The target is a bacterial transferase hexapeptide repeat protein from Helicobacteraceae.

Target sequence: MAIFTNNDKQTIGNSGNTSIISQGTRIKGDIVSECNLHIDGSLEGSIIAKSNVVIGKSGNVNGSINAEHLVVSGKLMGNCECSIVEILPQGRIEGEVRARELIIEKTAEFVGHSITHKDNEIKHSFDKSKNIPSNTPKKVENVGDTK

Starting minibinder sequence: GATLTVTPDSLELRSPSLGLRLTLEREPRLIRNAARSDVRIRIRNFYADDGEPMQELTVRANGRPHRLRYPEDGDFRDEIRAFFAELAAALAAQ

A model of the two together, with the target as the first chain:
Amino acid sequence: MAIFTNNDKQTIGNSGNTSIISQGTRIKGDIVSECNLHIDGSLEGSIIAKSNVVIGKSGNVNGSINAEHLVVSGKLMGNCECSIVEILPQGRIEGEVRARELIIEKTAEFVGHSITHKDNEIKHSFDKSKNIPSNTPKKVENVGDTK
Amino acid sequence: GATLTVTPDSLELRSPSLGLRLTLEREPRLIRNAARSDVRIRIRNFYADDGEPMQELTVRANGRPHRLRYPEDGDFRDEIRAFFAELAAALAAQ
């Protein structure tokens, strides 16, 4: 009878694994992970993950993150290179976000620059200033003001 | 109503009825979404066919997306200002 017991055991083998760094843990160094990573503690250093990284509301990362998806409810200071970056309510990123998409939910903040996720696309120049013949609207000549 | 404020260093769109305050400052660039309602901001980065880095700003408010594309590095403040003005008008028509 007990047969079943269902042992699927929802088990562990069934789903993607997540490593959790709990609040109160402080790490100074680098993390390389092939699993999802959830950070509620503090990290000073770098993260190279092949999958998802979540910085929870109490999490604080100072350094750089390379991941597929980054979700920030806490704070990131530094840079990241991801395919998608999402800043959840009350989350904050300060620094450069190199991503194909950056999503900023209500009450979230981003300070810095969002730039293209490059991979293998190297660009050689910025055209705007080189395309000079534009007719820049300079000041109009002065409209005479002596009246 | 919605209000668009322009200074040399920033563009700010406010809509008190939606709790929206969207600010784009020149340096450092700050994007703050202070909306109380369902407002979501997305910036998509990509390269145009000639290799110029581009951004697409999407503001989804009340289920309706409003989009603007512009070069990532250019001085495209007038285009962004016009976009904020159009967004403000659309919100006021609600």

All structures and binding outcomes here are computed predictions, not experimental measurements.

The first trial is N33S/I43V. The binder's Asn33 hydrogen-bonds to the backbone of target Ile104, Thr107 and Ala108 and rests against Glu105 and Lys106, while its Ile43 meets target Leu102 through both backbone and side chain. If the binder undergoes these replacements, the complex is predicted to form far less readily. No reliable binding geometry emerges, perhaps because both shorter side chains cover less of the target. The starting design remains the current lead.

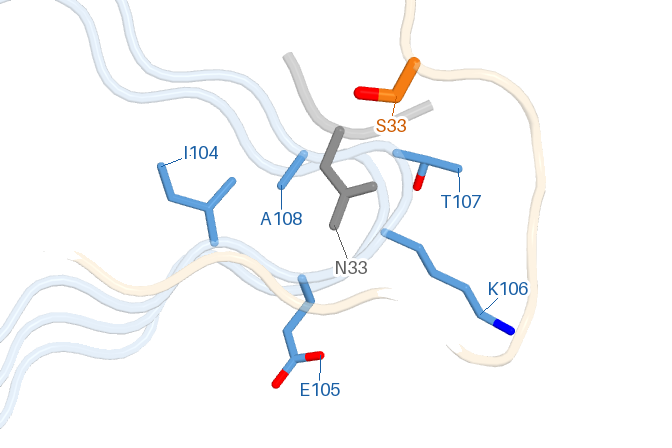
N33S overlaid on the earlier pose beside target Ile104 to Ala108, with the old side chain gray, the new one orange and target residues blue. Throughout, dashed lines are the polar contacts of just the one model drawn; a bond that most other predictions lack is treated as absent in the text.

In G51S/E72H, the binder's Gly51 has no lasting partner, whereas its Glu72 lies against target Ile115 and hydrogen-bonds to Thr116. As a result of the pair, much predicted affinity is lost. The variant cannot be placed with confidence; histidine may be unable to reproduce the carboxylate's hydrogen bond, though the serine could also matter.

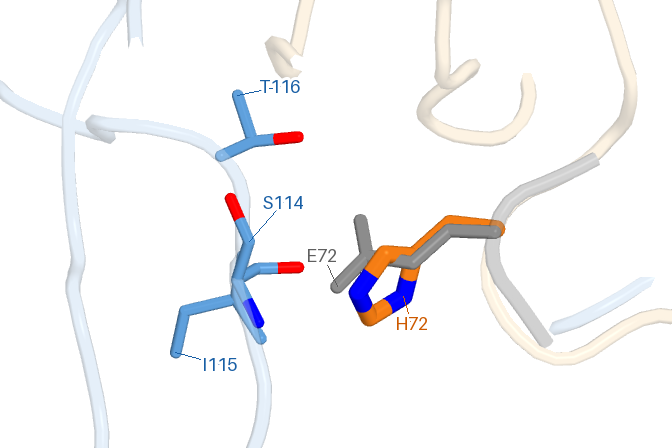
E72H on the earlier pose, with target Ser114, Ile115 and Thr116.

R44D/D50K reverses two binder charges: Arg44 grazes target Arg100 and Glu101, and Asp50 makes no regular contact. The variant is expected to lose a great deal of affinity. Its placement is uncertain, and such faint original contacts do not explain the loss.

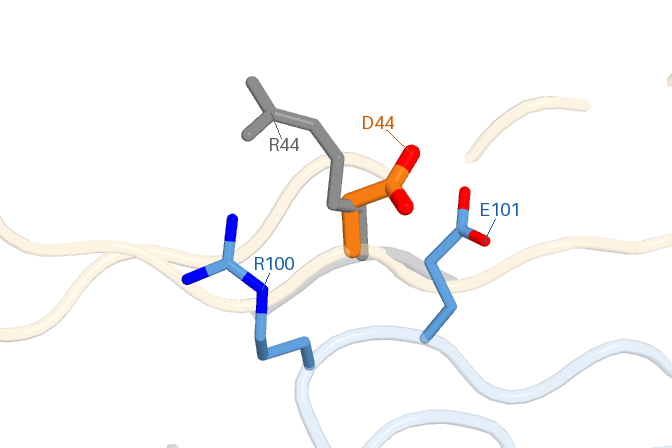
R44D on the earlier pose, with target Arg100 and Glu101.

R40A/I43V replaces the binder's Arg40, which lies on target Ile103 and forms a salt bridge with Glu105, and its Ile43, the partner of target Leu102. Assessed for binding, the variant is modelled as holding far less strongly than the current lead. It finds no dependable pose. Alanine cannot make the salt bridge, a plausible cause, but the smaller valine may share responsibility.

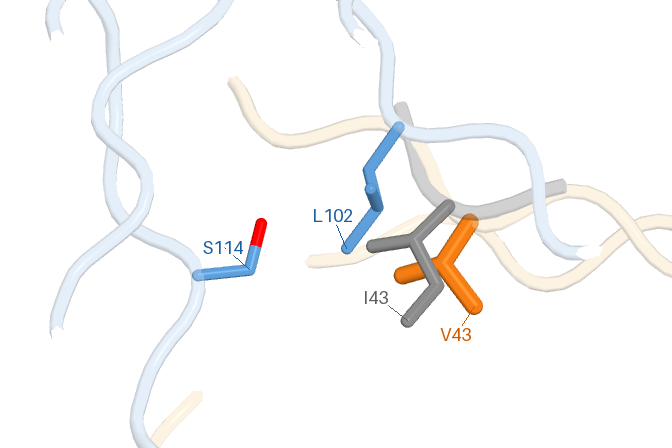
I43V on the earlier pose, with target Leu102 and Ser114.

R40H/P53Y changes the same salt-bridging arginine along with the binder's Pro53, which brushes target Thr116. On this prediction, the pair would make binding much weaker. The complex is poorly defined. Histidine is shorter than arginine and mostly neutral, so it is probably a poor partner for target Glu105.

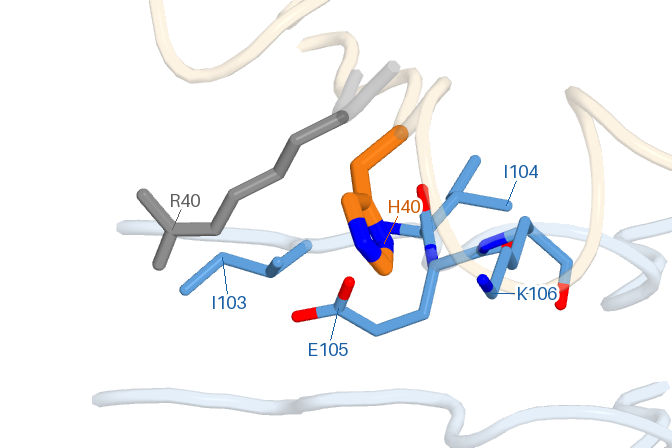
R40H on the earlier pose, with target Ile103 to Lys106.

P53L/F76M involves the binder's Pro53, just within reach of target Thr116, and its Phe76, a loop residue without a steady partner. If we introduce both, we expect much looser binding. No clear arrangement results, and lost contacts offer little explanation; the replacements may disturb the binder's own shape.

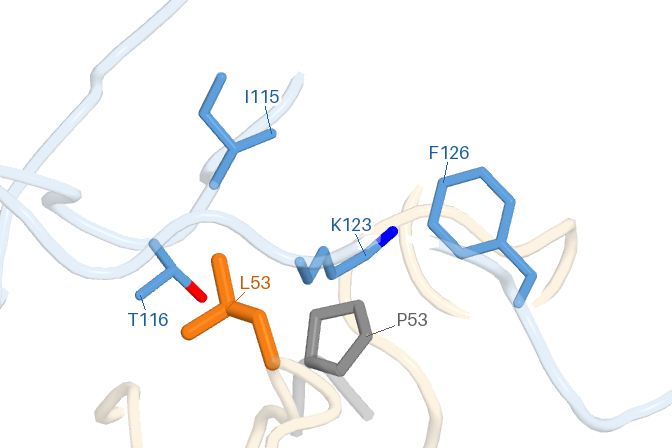
P53L on the earlier pose, with target Ile115, Thr116, Lys123 and Phe126.

E72L/D73S removes adjacent acids from a binder loop, of which only Glu72 engages the target, at Ile115 and Thr116. With these replacements, the complex is predicted to form less readily. The pose is again uncertain. Leucine has no side-chain group to bond with target Thr116, which suggests, as histidine did, that glutamate suits this spot.

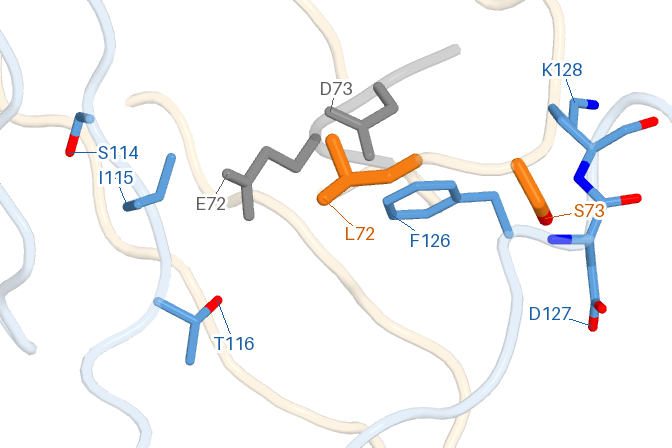
E72L/D73S on the earlier pose, with target Ser114 to Thr116 and Phe126 to Lys128.

R40F/I41Y puts aromatic rings in place of the binder's Arg40, the partner of target Glu105, and its Ile41, which pairs with and leans on target Ile104. As a result, computed affinity falls sharply, and no trustworthy geometry remains. Every variant lacking Arg40 has fared badly, consistent with a useful salt bridge, although each carries a second replacement.

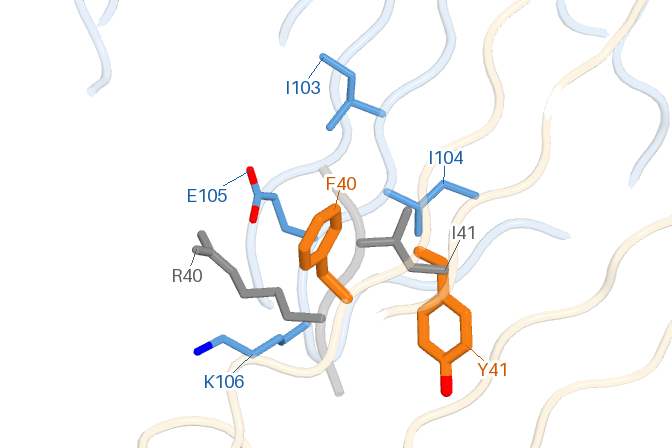
R40F/I41Y with target Ile103 to Lys106.

N33L/D73S is also made on the starting design. The binder's Asn33 contacts the target from Ile104 to Ala108, while its Asp73 has no stable contact. The variant is predicted to gain a great deal of affinity, and it becomes the current lead.

The binder shifts: Leu33 rests on target Ile104 and takes over the backbone pairing with target Phe110 from binder Ile31, which also leaves target Ile104. Binder Arg29 loses its bond to target Gly112, but binder Leu30 reaches target His113, and binder Arg36 and Ser37 engage target Thr107. The strand seems to slide into a register that gives leucine a nonpolar neighbour. That points to N33L, though D73S is not tested separately.

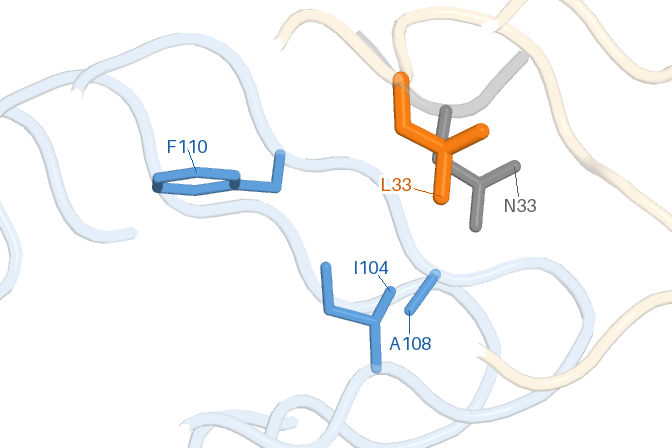
N33L with target Ile104, Ala108 and Phe110, the old binder overlaid on the new pose.

V39R/D75E alters two binder loops. Val39 only skims target Ile104, Glu105 and Lys106, and binder Asp75 has no regular partner. In the model, this variant binds far more strongly than the current lead, and both replacements are carried forward.

Neither new side chain gains a firm contact, so local interactions do not explain the result. The pose moves again, with binder Leu33 now against target Phe110 and backbone-paired to Gly112. The binder's Glu27, Arg32 and Ala34 pick up target His113, Gly112 and Val111, respectively, while its Arg36 and Arg40 stop packing against target Thr107 and Glu105. The benefit may come indirectly from this realignment.

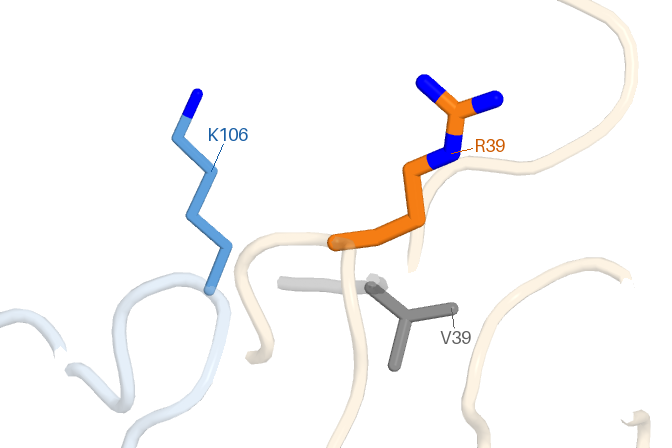
V39R with target Lys106.

In R32Y/L33K/F46K, binder Arg32 touches target Gly112, binder Leu33 meets target Phe110 and Gly112, and binder Phe46 grazes target Thr116. On this prediction, the three would make binding much weaker. The variant has no well-defined placement. Putting charged lysine where leucine covers a phenyl ring is a likely cost, but the other replacements may contribute.

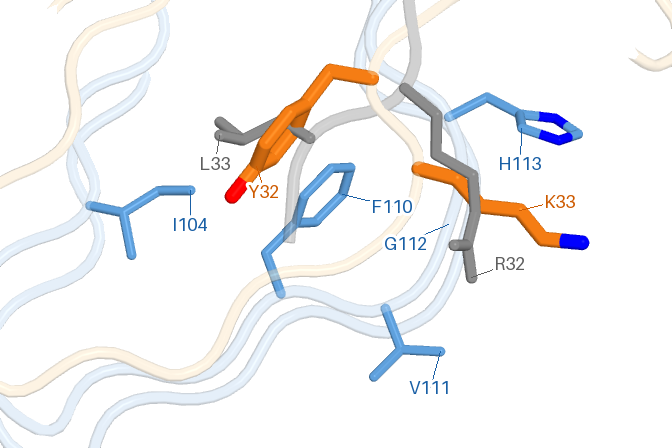
R32Y/L33K with target Ile104 and Phe110 to His113.

D38W/R44K changes two marginal binder contacts: Asp38 near target Lys106 and Thr107, and Arg44 near target Arg100 and Glu101. If we introduce them, the model shows much looser binding. The tryptophan merely brushes target Lys106, and the lysine settles against target Glu101. The pose shifts and binder Tyr47 loses target Asn120 and His124, so the cost may lie in the overall fit.

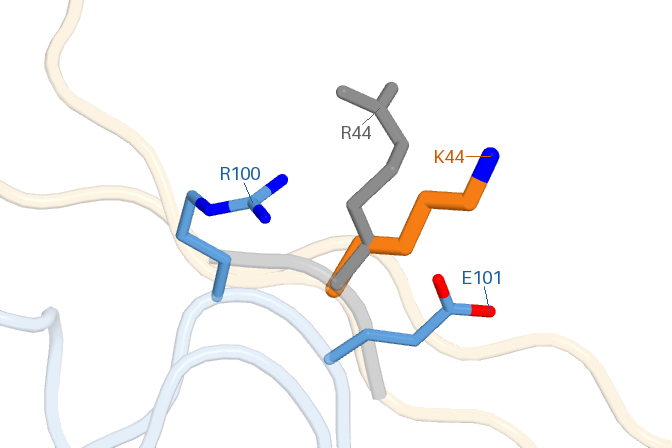
R44K with target Arg100 and Glu101, the old binder overlaid on the new pose.

In I31F/V59I/R77S, the binder's Ile31 lightly touches target Gly112 and His113, and its Val59 and Arg77 make no persistent contact. If the binder undergoes all three replacements, the complex is predicted to form more readily, and this variant becomes the current lead. The new residues engage the target no more than the old, and a shift in pose separates binder Ala34 from target Val111 and binder Tyr47 from target His124. The contacts leave this gain unexplained.

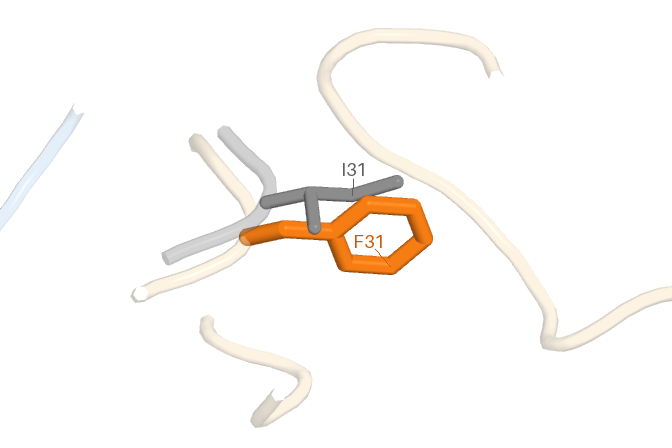
I31F, with no target residue near enough to draw.

A35G/R44P/E56Q acts on three binder strands. Ala35 pairs with the backbone of target Phe110, Arg44 skims target Arg100 and Glu101, and binder Glu56 has no steady partner. As a result of these replacements, much computed affinity is lost. The glycine keeps the backbone bond and the proline grazes target Glu101. Binder Arg40 regains packing with target Glu105, but binder Ile41 loses its packing with target Ile104. Glycine is flexible and proline lacks a backbone NH, so either could destabilize a binding strand.

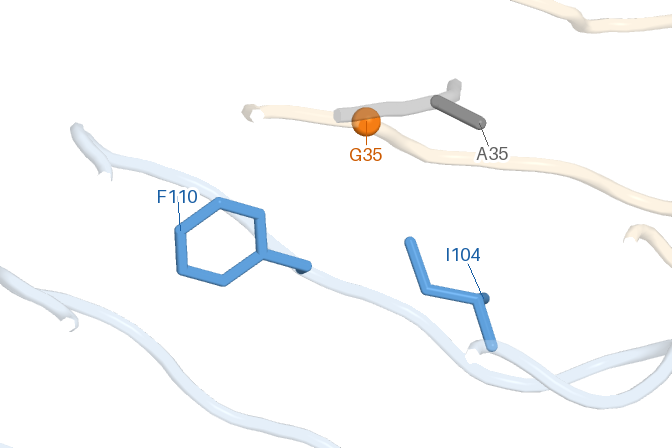
A35G with target Ile104 and Phe110, the old binder overlaid on the new pose.

E27D/R44Y shortens the binder's Glu27, which hydrogen-bonds to target His113, and replaces its Arg44, at the fringe of target Arg100 and Glu101. The variant is expected to keep about the affinity of the current lead and is not adopted. The aspartate loses the bond, while the tyrosine lies against target Glu101 and binder Phe31 and Arg32 move into contact with target His113. These gains and losses may cancel.

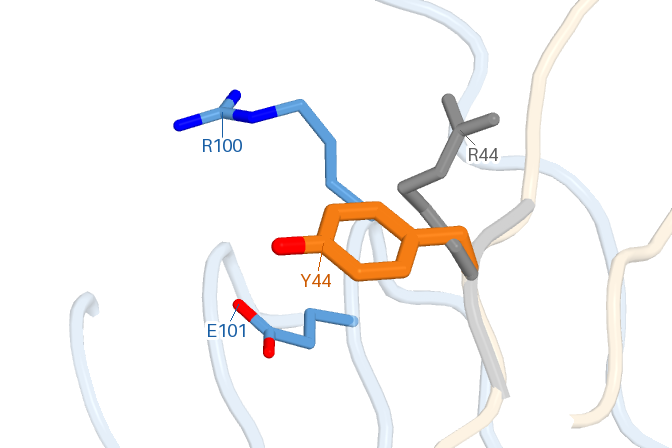
R44Y with target Arg100 and Glu101, the old binder overlaid on the new pose.

L30F/I41V/I43R changes three nonpolar contacts. Binder Leu30 covers target His113 and Ile115, and binder Ile41 and Ile43 pair with and pack against target Ile104 and Leu102, respectively. The variant is modelled as binding less strongly than the current lead. All three positions keep their partners, but the pose shifts and binder Gln55 no longer packs against target Ser114. The fit may simply be poorer, since valine offers less surface and arginine brings charge beside a leucine.

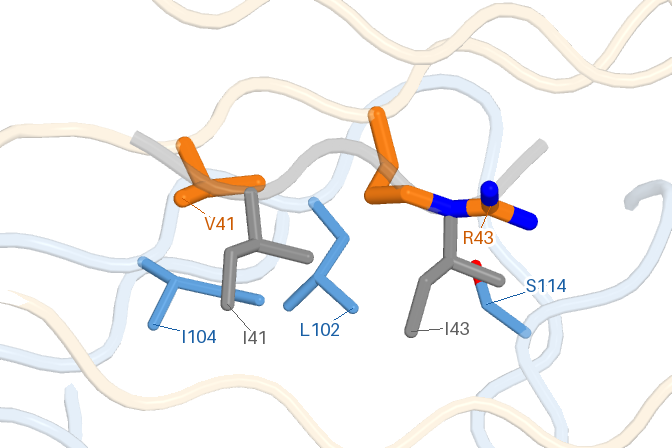
I41V/I43R with target Leu102, Ile104 and Ser114.

A35G/F46I replaces binder Ala35, backbone-paired to target Phe110, and binder Phe46, which scarcely reaches target Thr116. On this prediction, binding would be much weaker. The glycine retains its bond, and the isoleucine has no lasting contact. In the shifted pose, binder Phe31 and Arg36 gain bonds to target Ser114 and Thr107, and binder Arg32 moves from target Gly112 to His113. Binder Glu27 and Asn45, however, lose their bonds to target His113 and Ser114. Both A35G variants fare badly, suggesting a loosened strand, although neither isolates the glycine.

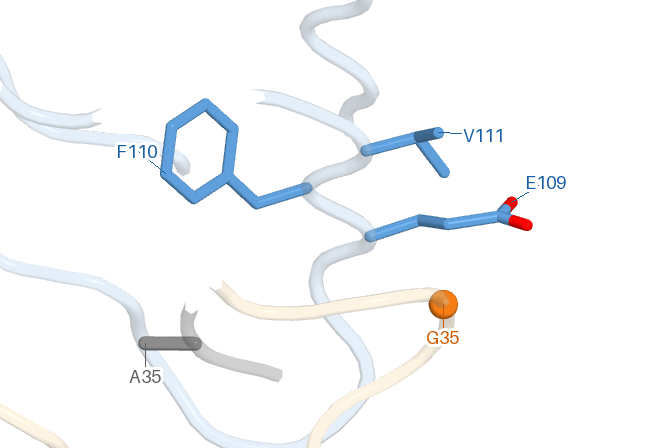
A35G with target Glu109, Phe110 and Val111, the old binder overlaid on the new pose.

The best design overall carries I31F/N33L/V39R/V59I/D73S/D75E/R77S. It is predicted to bind far better than the start, with a confidently modelled interface.

Final sequence: GATLTVTPDSLELRSPSLGLRLTLEREPRLFRLAARSDRRIRIRNFYADDGEPMQELTIRANGRPHRLRYPESGEFSDEIRAFFAELAAALAAQ

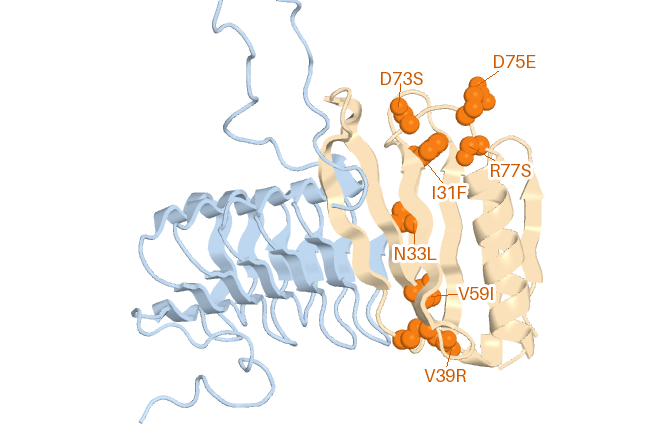
The whole final complex, with the target pale blue, the binder pale orange and side chains that differ from the start as orange spheres.

For this target, the predictions favor a binder that pairs backbones with two target strands and covers their nonpolar side chains. On one side, binder Ile41 and Ile43 supply branched hydrophobic groups for target Ile104 and Leu102. On the other, binder Leu33, Ala35 and Ser37 pair with target Gly112, Phe110 and Thr107, with the leucine side chain resting on target Phe110.

Around this core, the favored design places arginines at binder positions 36, 40 and 42, opposite target Glu109, Glu105 and Glu101. The binder's polar Asn45 bonds to target Ala99, Arg100 and Ser114, and its Gln55 and Glu72 bond to target Ser114 and Thr116. Its Leu30 and Tyr47 add packing around target Ile115 and Thr116.

Because replacements always come in groups, advice on single positions is inference. With that limit, the predictions favor keeping binder Arg40 and Glu72, and avoiding charge at binder positions 33 and 43, glycine at 35 and proline at 44.